# Editing a minibinder against UPF0251 protein A3K54_02155

A phenylalanine on a strand, flanked by isoleucines and a tyrosine, marks the largely hydrophobic site addressed here on the bacterial UPF0251 protein A3K54_02155. The binder is a helical minibinder of 82 residues. All structures and binding outcomes are computed predictions, with no experiment behind them.

Target sequence: MARPKKKRCIYQNPGFRYFKPRGIPLSQLNIIRLNLEEYEAIRLKDLVGLDQIEAAQQMNISRGTFQRILKSAHQKIARAIIENLAIEIKGGDVEITGAEDNKPPIVKP

Starting binder sequence: SEEERLWRELRRLARRIAELVERSGSPEVREMVEYMRMFLSALESYFRENKDIDEKARERALRNLLEFFRAFLRFLREERRQ

The predicted pose of the binder on its target:
Amino acid sequence: MARPKKKRCIYQNPGFRYFKPRGIPLSQLNIIRLNLEEYEAIRLKDLVGLDQIEAAQQMNISRGTFQRILKSAHQKIARAIIENLAIEIKGGDVEITGAEDNKPPIVKP
Amino acid sequence: SEEERLWRELRRLARRIAELVERSGSPEVREMVEYMRMFLSALESYFRENKDIDEKARERALRNLLEFFRAFLRFLREERRQ
């Protein structure tokens, strides 16, 4: 959803990459943070379809480290879906630069 | 099983959404499709690795995700009509 129409599942934070359950305002949701390494592990394995060895090599980490990161990422996403948490993805320049819409999620977990 | 049926419906809906979006060209909508595929795969992997999760909780999570995909598909179809 670009801006308001193309991001129905993301309320109003154009600088955030997150998903929220329907019917609950973002200001009332707890947020689980998926860091850049966790996002990249899921992207390479589950979206691109690389095997664990190939994905670990692209991230320049061991296969064991990759498996641990991927497991953590899967757990966080599953927990967010089960518990109706918003998912915030932070990495590079996707970190919140404005103070208006991103304050509440970080102030109180 | 009902869980298997829900998984099939989720995958079918995600595929329809991806096909509709692939030609729209919007970078942000394409990114949303990537997240949807990511969530589907992550949930599947988590359930496989954690078989102790209550069956009702698993089905509820799948229904929550299915409603999310349906809302997104409806949004996409309304946007294309305009």

That phenylalanine is target F19, which initially meets binder M32, Y35 and F39 from helix 2 and F68 from helix 3. Binder helix 2 also lies against two helical stretches of the target, Y39 to L47 and H74 to I81. Each mutant is compared with the parent sequence, meaning the best design at that point.

Mutant 1. M32→F with R37→I, against the parent sequence: weaker predicted binding. Both sit in binder helix 2, where M32 rests on target I10 and F19 and R37 grazes target L47. The mutant cannot be placed reliably on the target. A rigid ring may fit poorly at position 32, or losing the arginine may matter, but the two effects cannot be separated.

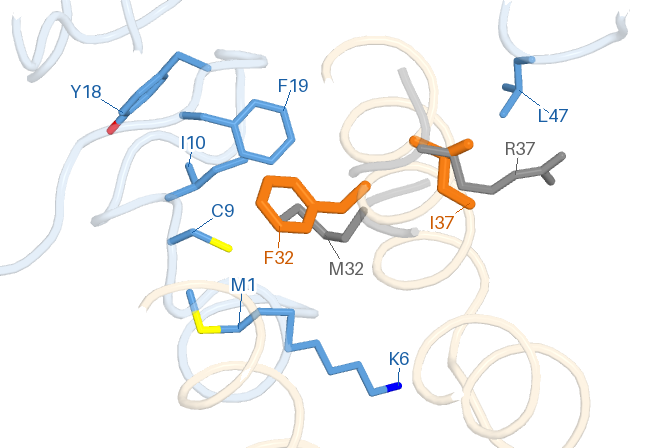
M32→F and R37→I laid onto the earlier pose, with old side chains gray, new ones orange and target residues, including I10, F19 and L47, blue. Throughout, dashed lines are the polar contacts of just the one model drawn; the text goes by what most predictions agree on, which may be fewer bonds.

Mutant 2. The edits are M38→L and S45→F, and the predicted verdict is a loss. In helix 2, binder M38 lies against target Y39 and I42, and binder S45 against target H74. No dependable binding arrangement emerges afterward. Leucine branches where methionine is slender, and phenylalanine is much larger than serine, so either could spoil the fit.

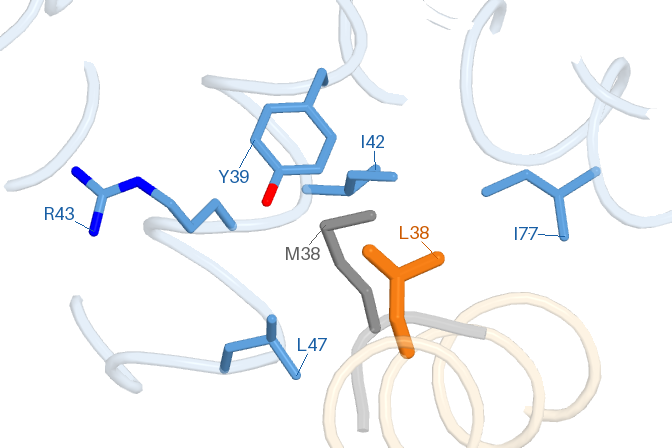
M38→L with target Y39, I42, R43, L47 and I77.

Mutant 3. Calculations indicate that F39→Q disfavors complex formation. Binder F39, midway along helix 2, contacts target F19, I77, I81 and I87, whereas the mutant has no well-defined placement. A polar amide probably pays to shed its water among these hydrophobic side chains and finds no hydrogen-bond partner in return.

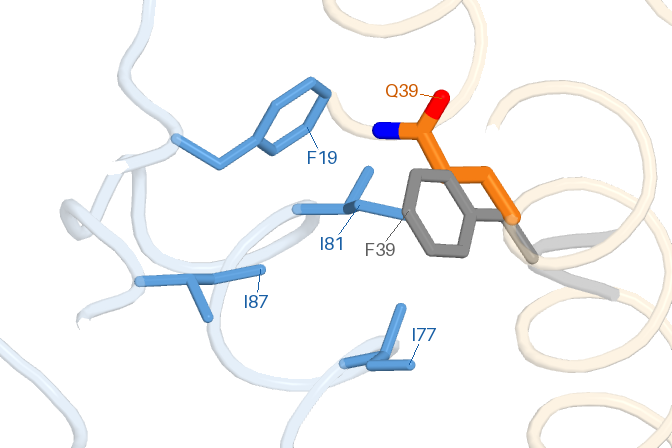
F39→Q with target F19, I77, I81 and I87.

Mutant 4. Where F39→W and F68→L are made, predicted affinity is roughly preserved. Binder W39 keeps target F19 and I77 but gives up I81 and I87, while binder L68 still reaches target F19. The binder shifts, and its M32 loses contact with F19. This patch appears to accept other hydrophobic shapes, but the pair offers no advantage and is not kept.

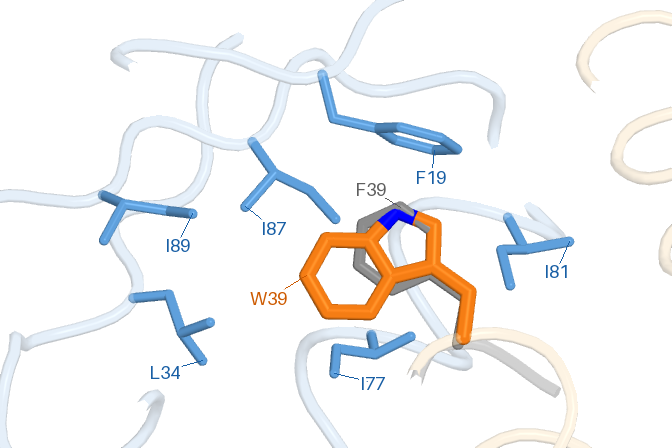
F39→W with target F19, L34, I77, I81, I87 and I89.

Mutant 5. The variant with F39→M and R60→K is predicted to gain affinity. Binder M39 holds target F19, I77 and I81, though not I87, and position 60 in helix 3 only brushes target I82 with either side chain. As the binder shifts, its F68 gains target K20 and its E34 leaves target L47. Flexible methionine may let the helix settle better, although neither edit is tested alone. Both enter the parent sequence.

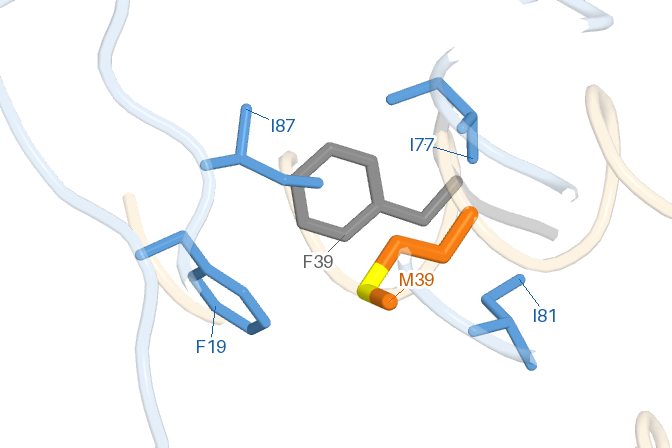
F39→M with target F19, I77, I81 and I87.

Mutant 6. S41→G with E49→D, against the parent sequence: weaker modelled binding. In the current parent, binder S41 hydrogen-bonds to target D46, and binder E49 lightly touches target K71 and H74. Neither replacement keeps a steady contact, and the binder moves. The lost hydrogen bond may contribute, as may the lower helix propensity of both new residues in helix 2.

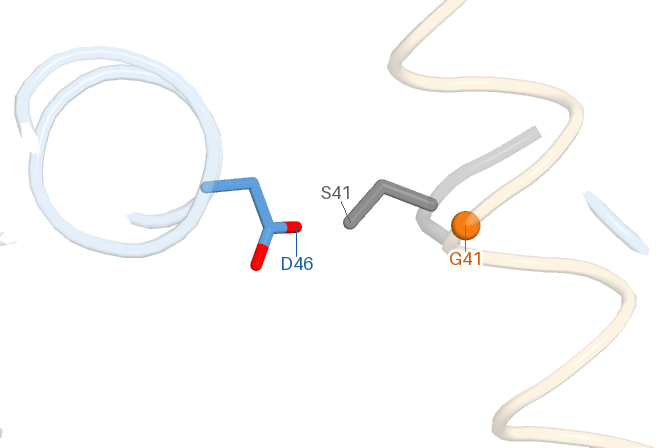
S41→G with target D46.

Mutant 7. For E49→A alone, the computed verdict is a loss. Alanine gives up the glutamate's glancing contacts with target K71 and H74. Because alanine suits a helix well, the likelier cause is the removal of a long, acidic side chain near the target's lysine and histidine. Even a light peripheral contact appears to matter.

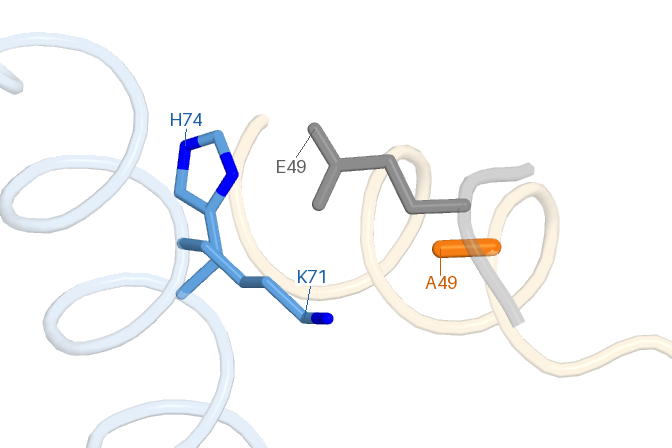
E49→A with target K71 and H74.

Mutant 8. Calculations indicate that L43→N strongly disfavors complex formation. Binder L43 in helix 2 sits against target A78 and I81, and with asparagine no reliable complex is found. The two side chains are of broadly similar size, which suggests that polarity is the difficulty on this nonpolar face of the target helix.

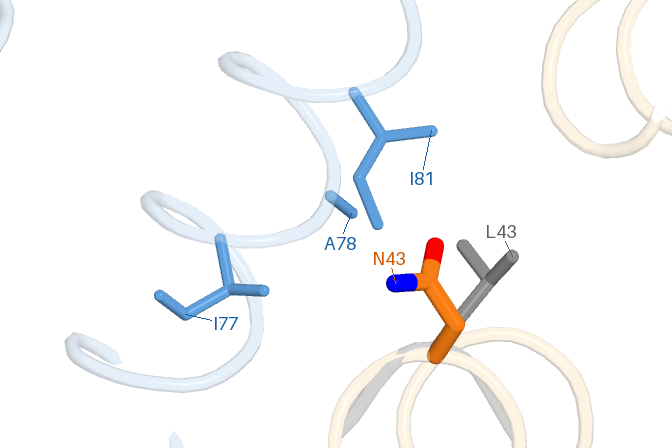
L43→N laid onto the earlier pose, with target I77, A78 and I81.

Mutant 9. Where E31→D is made, expected affinity stays about the same. Binder E31, early in helix 2, has no persistent target contact. The shorter aspartate keeps the charge and meets target F16 as the binder shifts. That added contact brings no evident benefit, and the parent sequence retains E31.

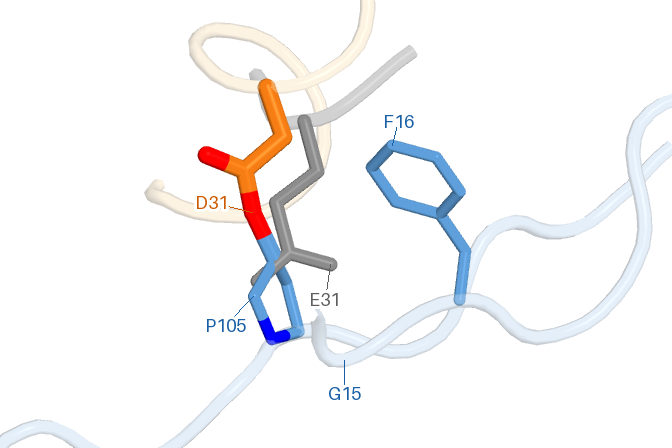
E31→D with target G15, F16 and P105.

Mutant 10. The L43→F variant is predicted to lose much of its affinity. Leucine's packing against target A78 and I81 gives way to an uncertain placement of the whole binder. Hydrophobicity alone is evidently insufficient at this position, and the aromatic ring is probably too bulky for the space between the helices.

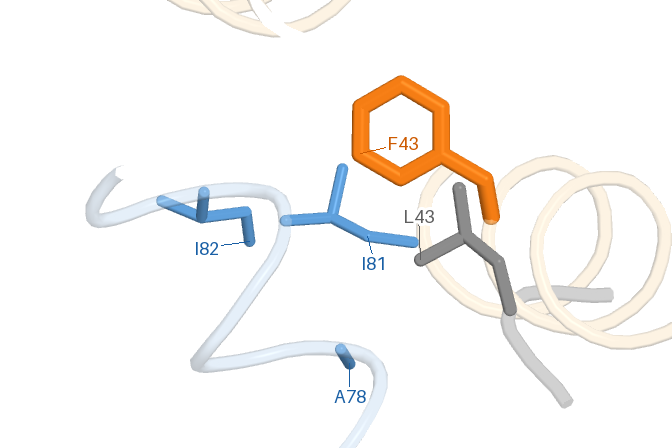
L43→F with target A78, I81 and I82.

Mutant 11. L43→I against the parent sequence: weaker predicted binding. Isoleucine still contacts target A78 and I81, so the contacts do not explain the decline. It matches leucine in size and hydrophobicity, consistent with a smaller penalty than for asparagine or phenylalanine, but branching next to the backbone may suit the helix or the packing less well.

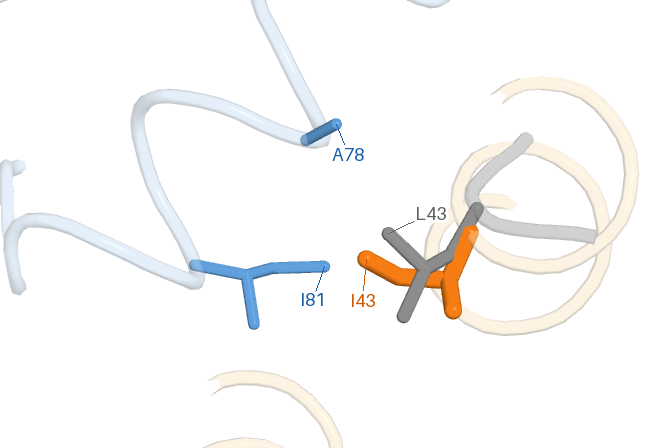
L43→I with target A78 and I81.

Mutant 12. For M39→V, the predicted verdict is a loss. Binder V39 retains target I77 and I81 but no longer reaches target F19, and the binder shifts. Phenylalanine, tryptophan and methionine all reach that ring from this position. Taken with the glutamine result, this suggests a need for both length and nonpolar character.

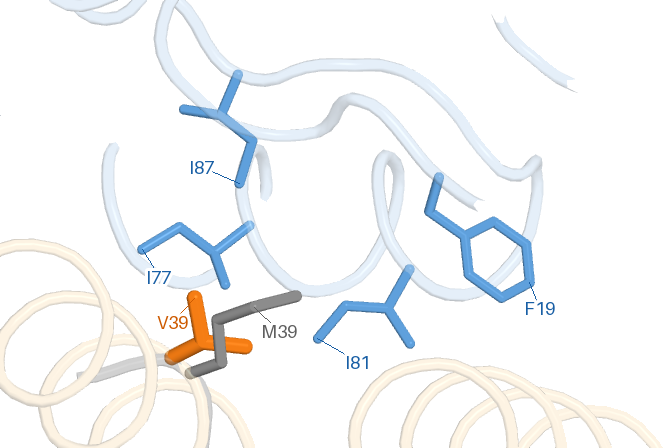
M39→V with target F19, I77, I81 and I87.

Mutant 13. Calculations indicate that M38→S strongly disfavors complex formation. Binder M38 spans target Y39, I42 and L47 in the parent sequence, while the serine mutant has no trustworthy bound position. A small hydroxyl side chain presumably cannot cover this hydrophobic surface. The earlier leucine mutant also fits a preference for methionine, though it carries a second edit.

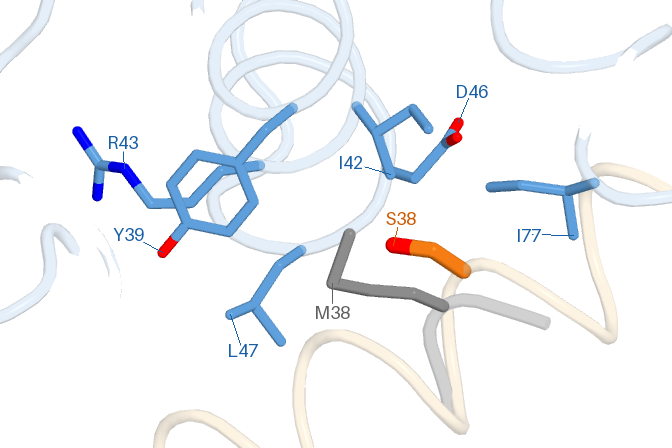
M38→S with target residues including Y39, I42, R43 and L47.

Mutant 14. Where M32→E is made, predicted affinity climbs. Binder M32 by now only skims target F19. Glutamate rests against that ring and forms a salt bridge with target R22 in the adjoining loop, while binder E34 regains target L47. Its methylene groups likely supply the packing and its carboxylate the charge pairing, which neither methionine nor phenylalanine can offer. E32 joins the parent sequence.

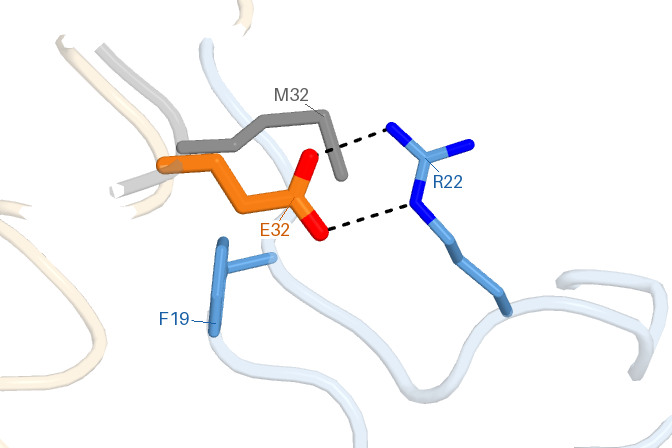
M32→E with target F19 and R22.

Mutant 15. The Y35→F variant is expected to gain affinity. In helix 2, binder Y35 contacts target F19 and I89; phenylalanine keeps both and adds target L34, Y39 and I87. Binder M36 also gains target F19, and binder M38 gains target R43. The edit removes only a hydroxyl, which plausibly lets the ring sit deeper among nonpolar side chains. F35 is carried forward.

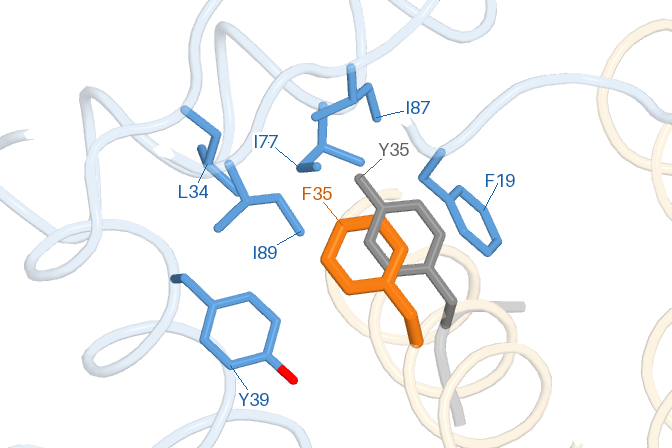
Y35→F with target F19, L34, Y39, I77, I87 and I89.

Mutant 16. S24→T with F75→H, against the parent sequence: about equivalent predicted binding. Binder position 24 lies in a loop and has no lasting target contact in either form. In helix 3, binder H75 lies against target R22 as the phenylalanine does and adds a hydrogen bond to it. Competition from water may limit the value of that bond. Neither edit is retained.

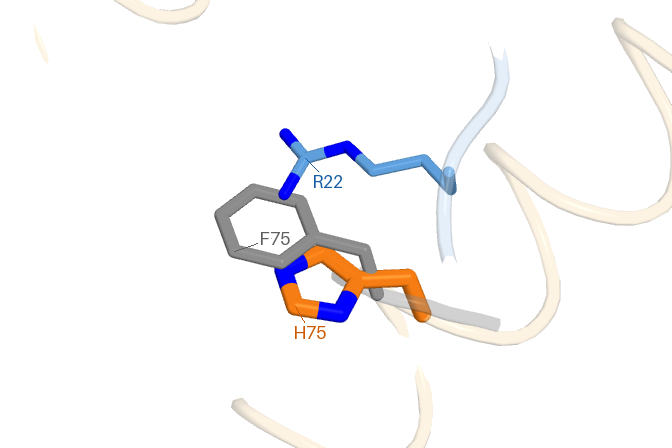
F75→H with target R22.

Mutant 17. The edits are L43→R and Y46→F, and the computed verdict is a large loss. In the parent sequence, binder L43 meets target A78 and I81, and binder Y46, a helical turn later, meets target H74, Q75 and A78. The mutant yields no reliable complex. A long, charged residue at the sensitive position 43 is the likely cause, but the effect of removing the tyrosine hydroxyl remains unknown.

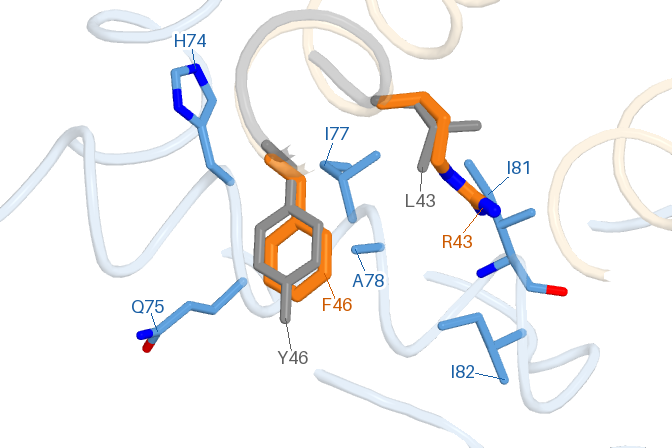
L43→R and Y46→F laid onto the earlier pose, with target residues including H74, Q75, A78 and I81.

Mutant 18. Calculations indicate that L65→Y is roughly neutral toward complex formation. Both side chains contact target I81 from binder helix 3, and in the mutant binder M39 additionally reaches target I87. Position 65 seems to have room for a ring without profiting from it, so leucine stays.

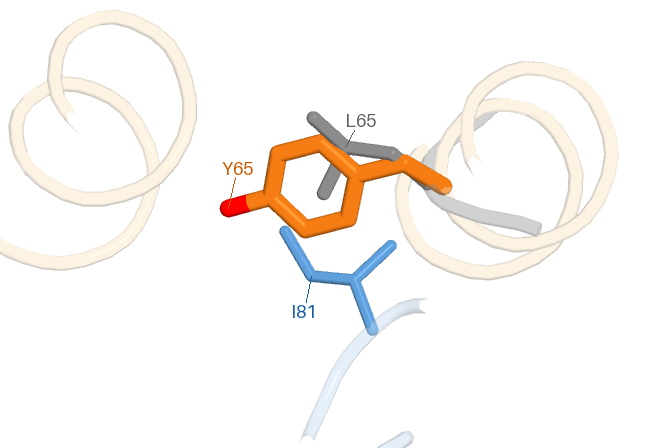
L65→Y with target I81.

The best design overall is mutant 15, which carries M32→E, Y35→F, F39→M and R60→K. Its predicted binding is far better than that of the starting design, and its interface is modelled with confidence.

Final binder sequence: SEEERLWRELRRLARRIAELVERSGSPEVREEVEFMRMMLSALESYFRENKDIDEKAREKALRNLLEFFRAFLRFLREERRQ

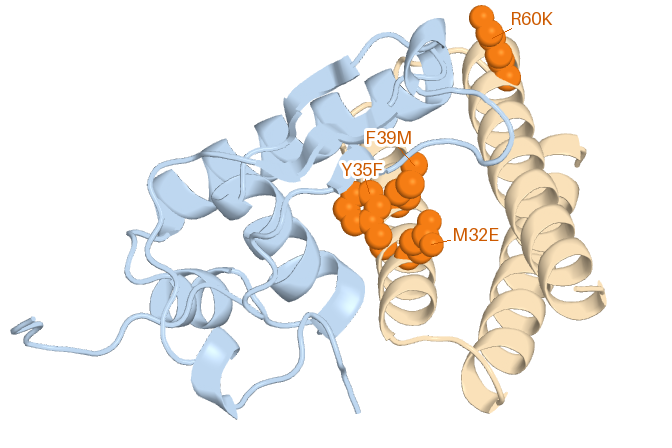
The whole final complex, with the target pale blue, the binder pale orange and side chains that differ from the start shown as orange spheres.

The predictions favor a binder whose helix 2 presents a closely fitted hydrophobic face. This means phenylalanine rather than tyrosine at 35, against target F19, L34, Y39, I87 and I89; methionine at 38, across target Y39, I42, R43 and L47; a long nonpolar residue such as methionine at 39, reaching target F19, I77 and I81; and leucine at 43, against target A78 and I81.

Around that core, they favor polar residues with matching partners: glutamate at 32 for target R22, glutamate at 49, which hydrogen-bonds to target H74 in the final model, and, less certainly, serine at 41 beside target D46. Binder helix 3 adds contacts with target I81 and F19 to R22, and appears more tolerant at positions 65, 68 and 75. The predictions argue against polar or charged residues at binder positions 38, 39 and 43, short side chains at 38, 39 and 49, and an aromatic ring or branching next to the backbone at 43.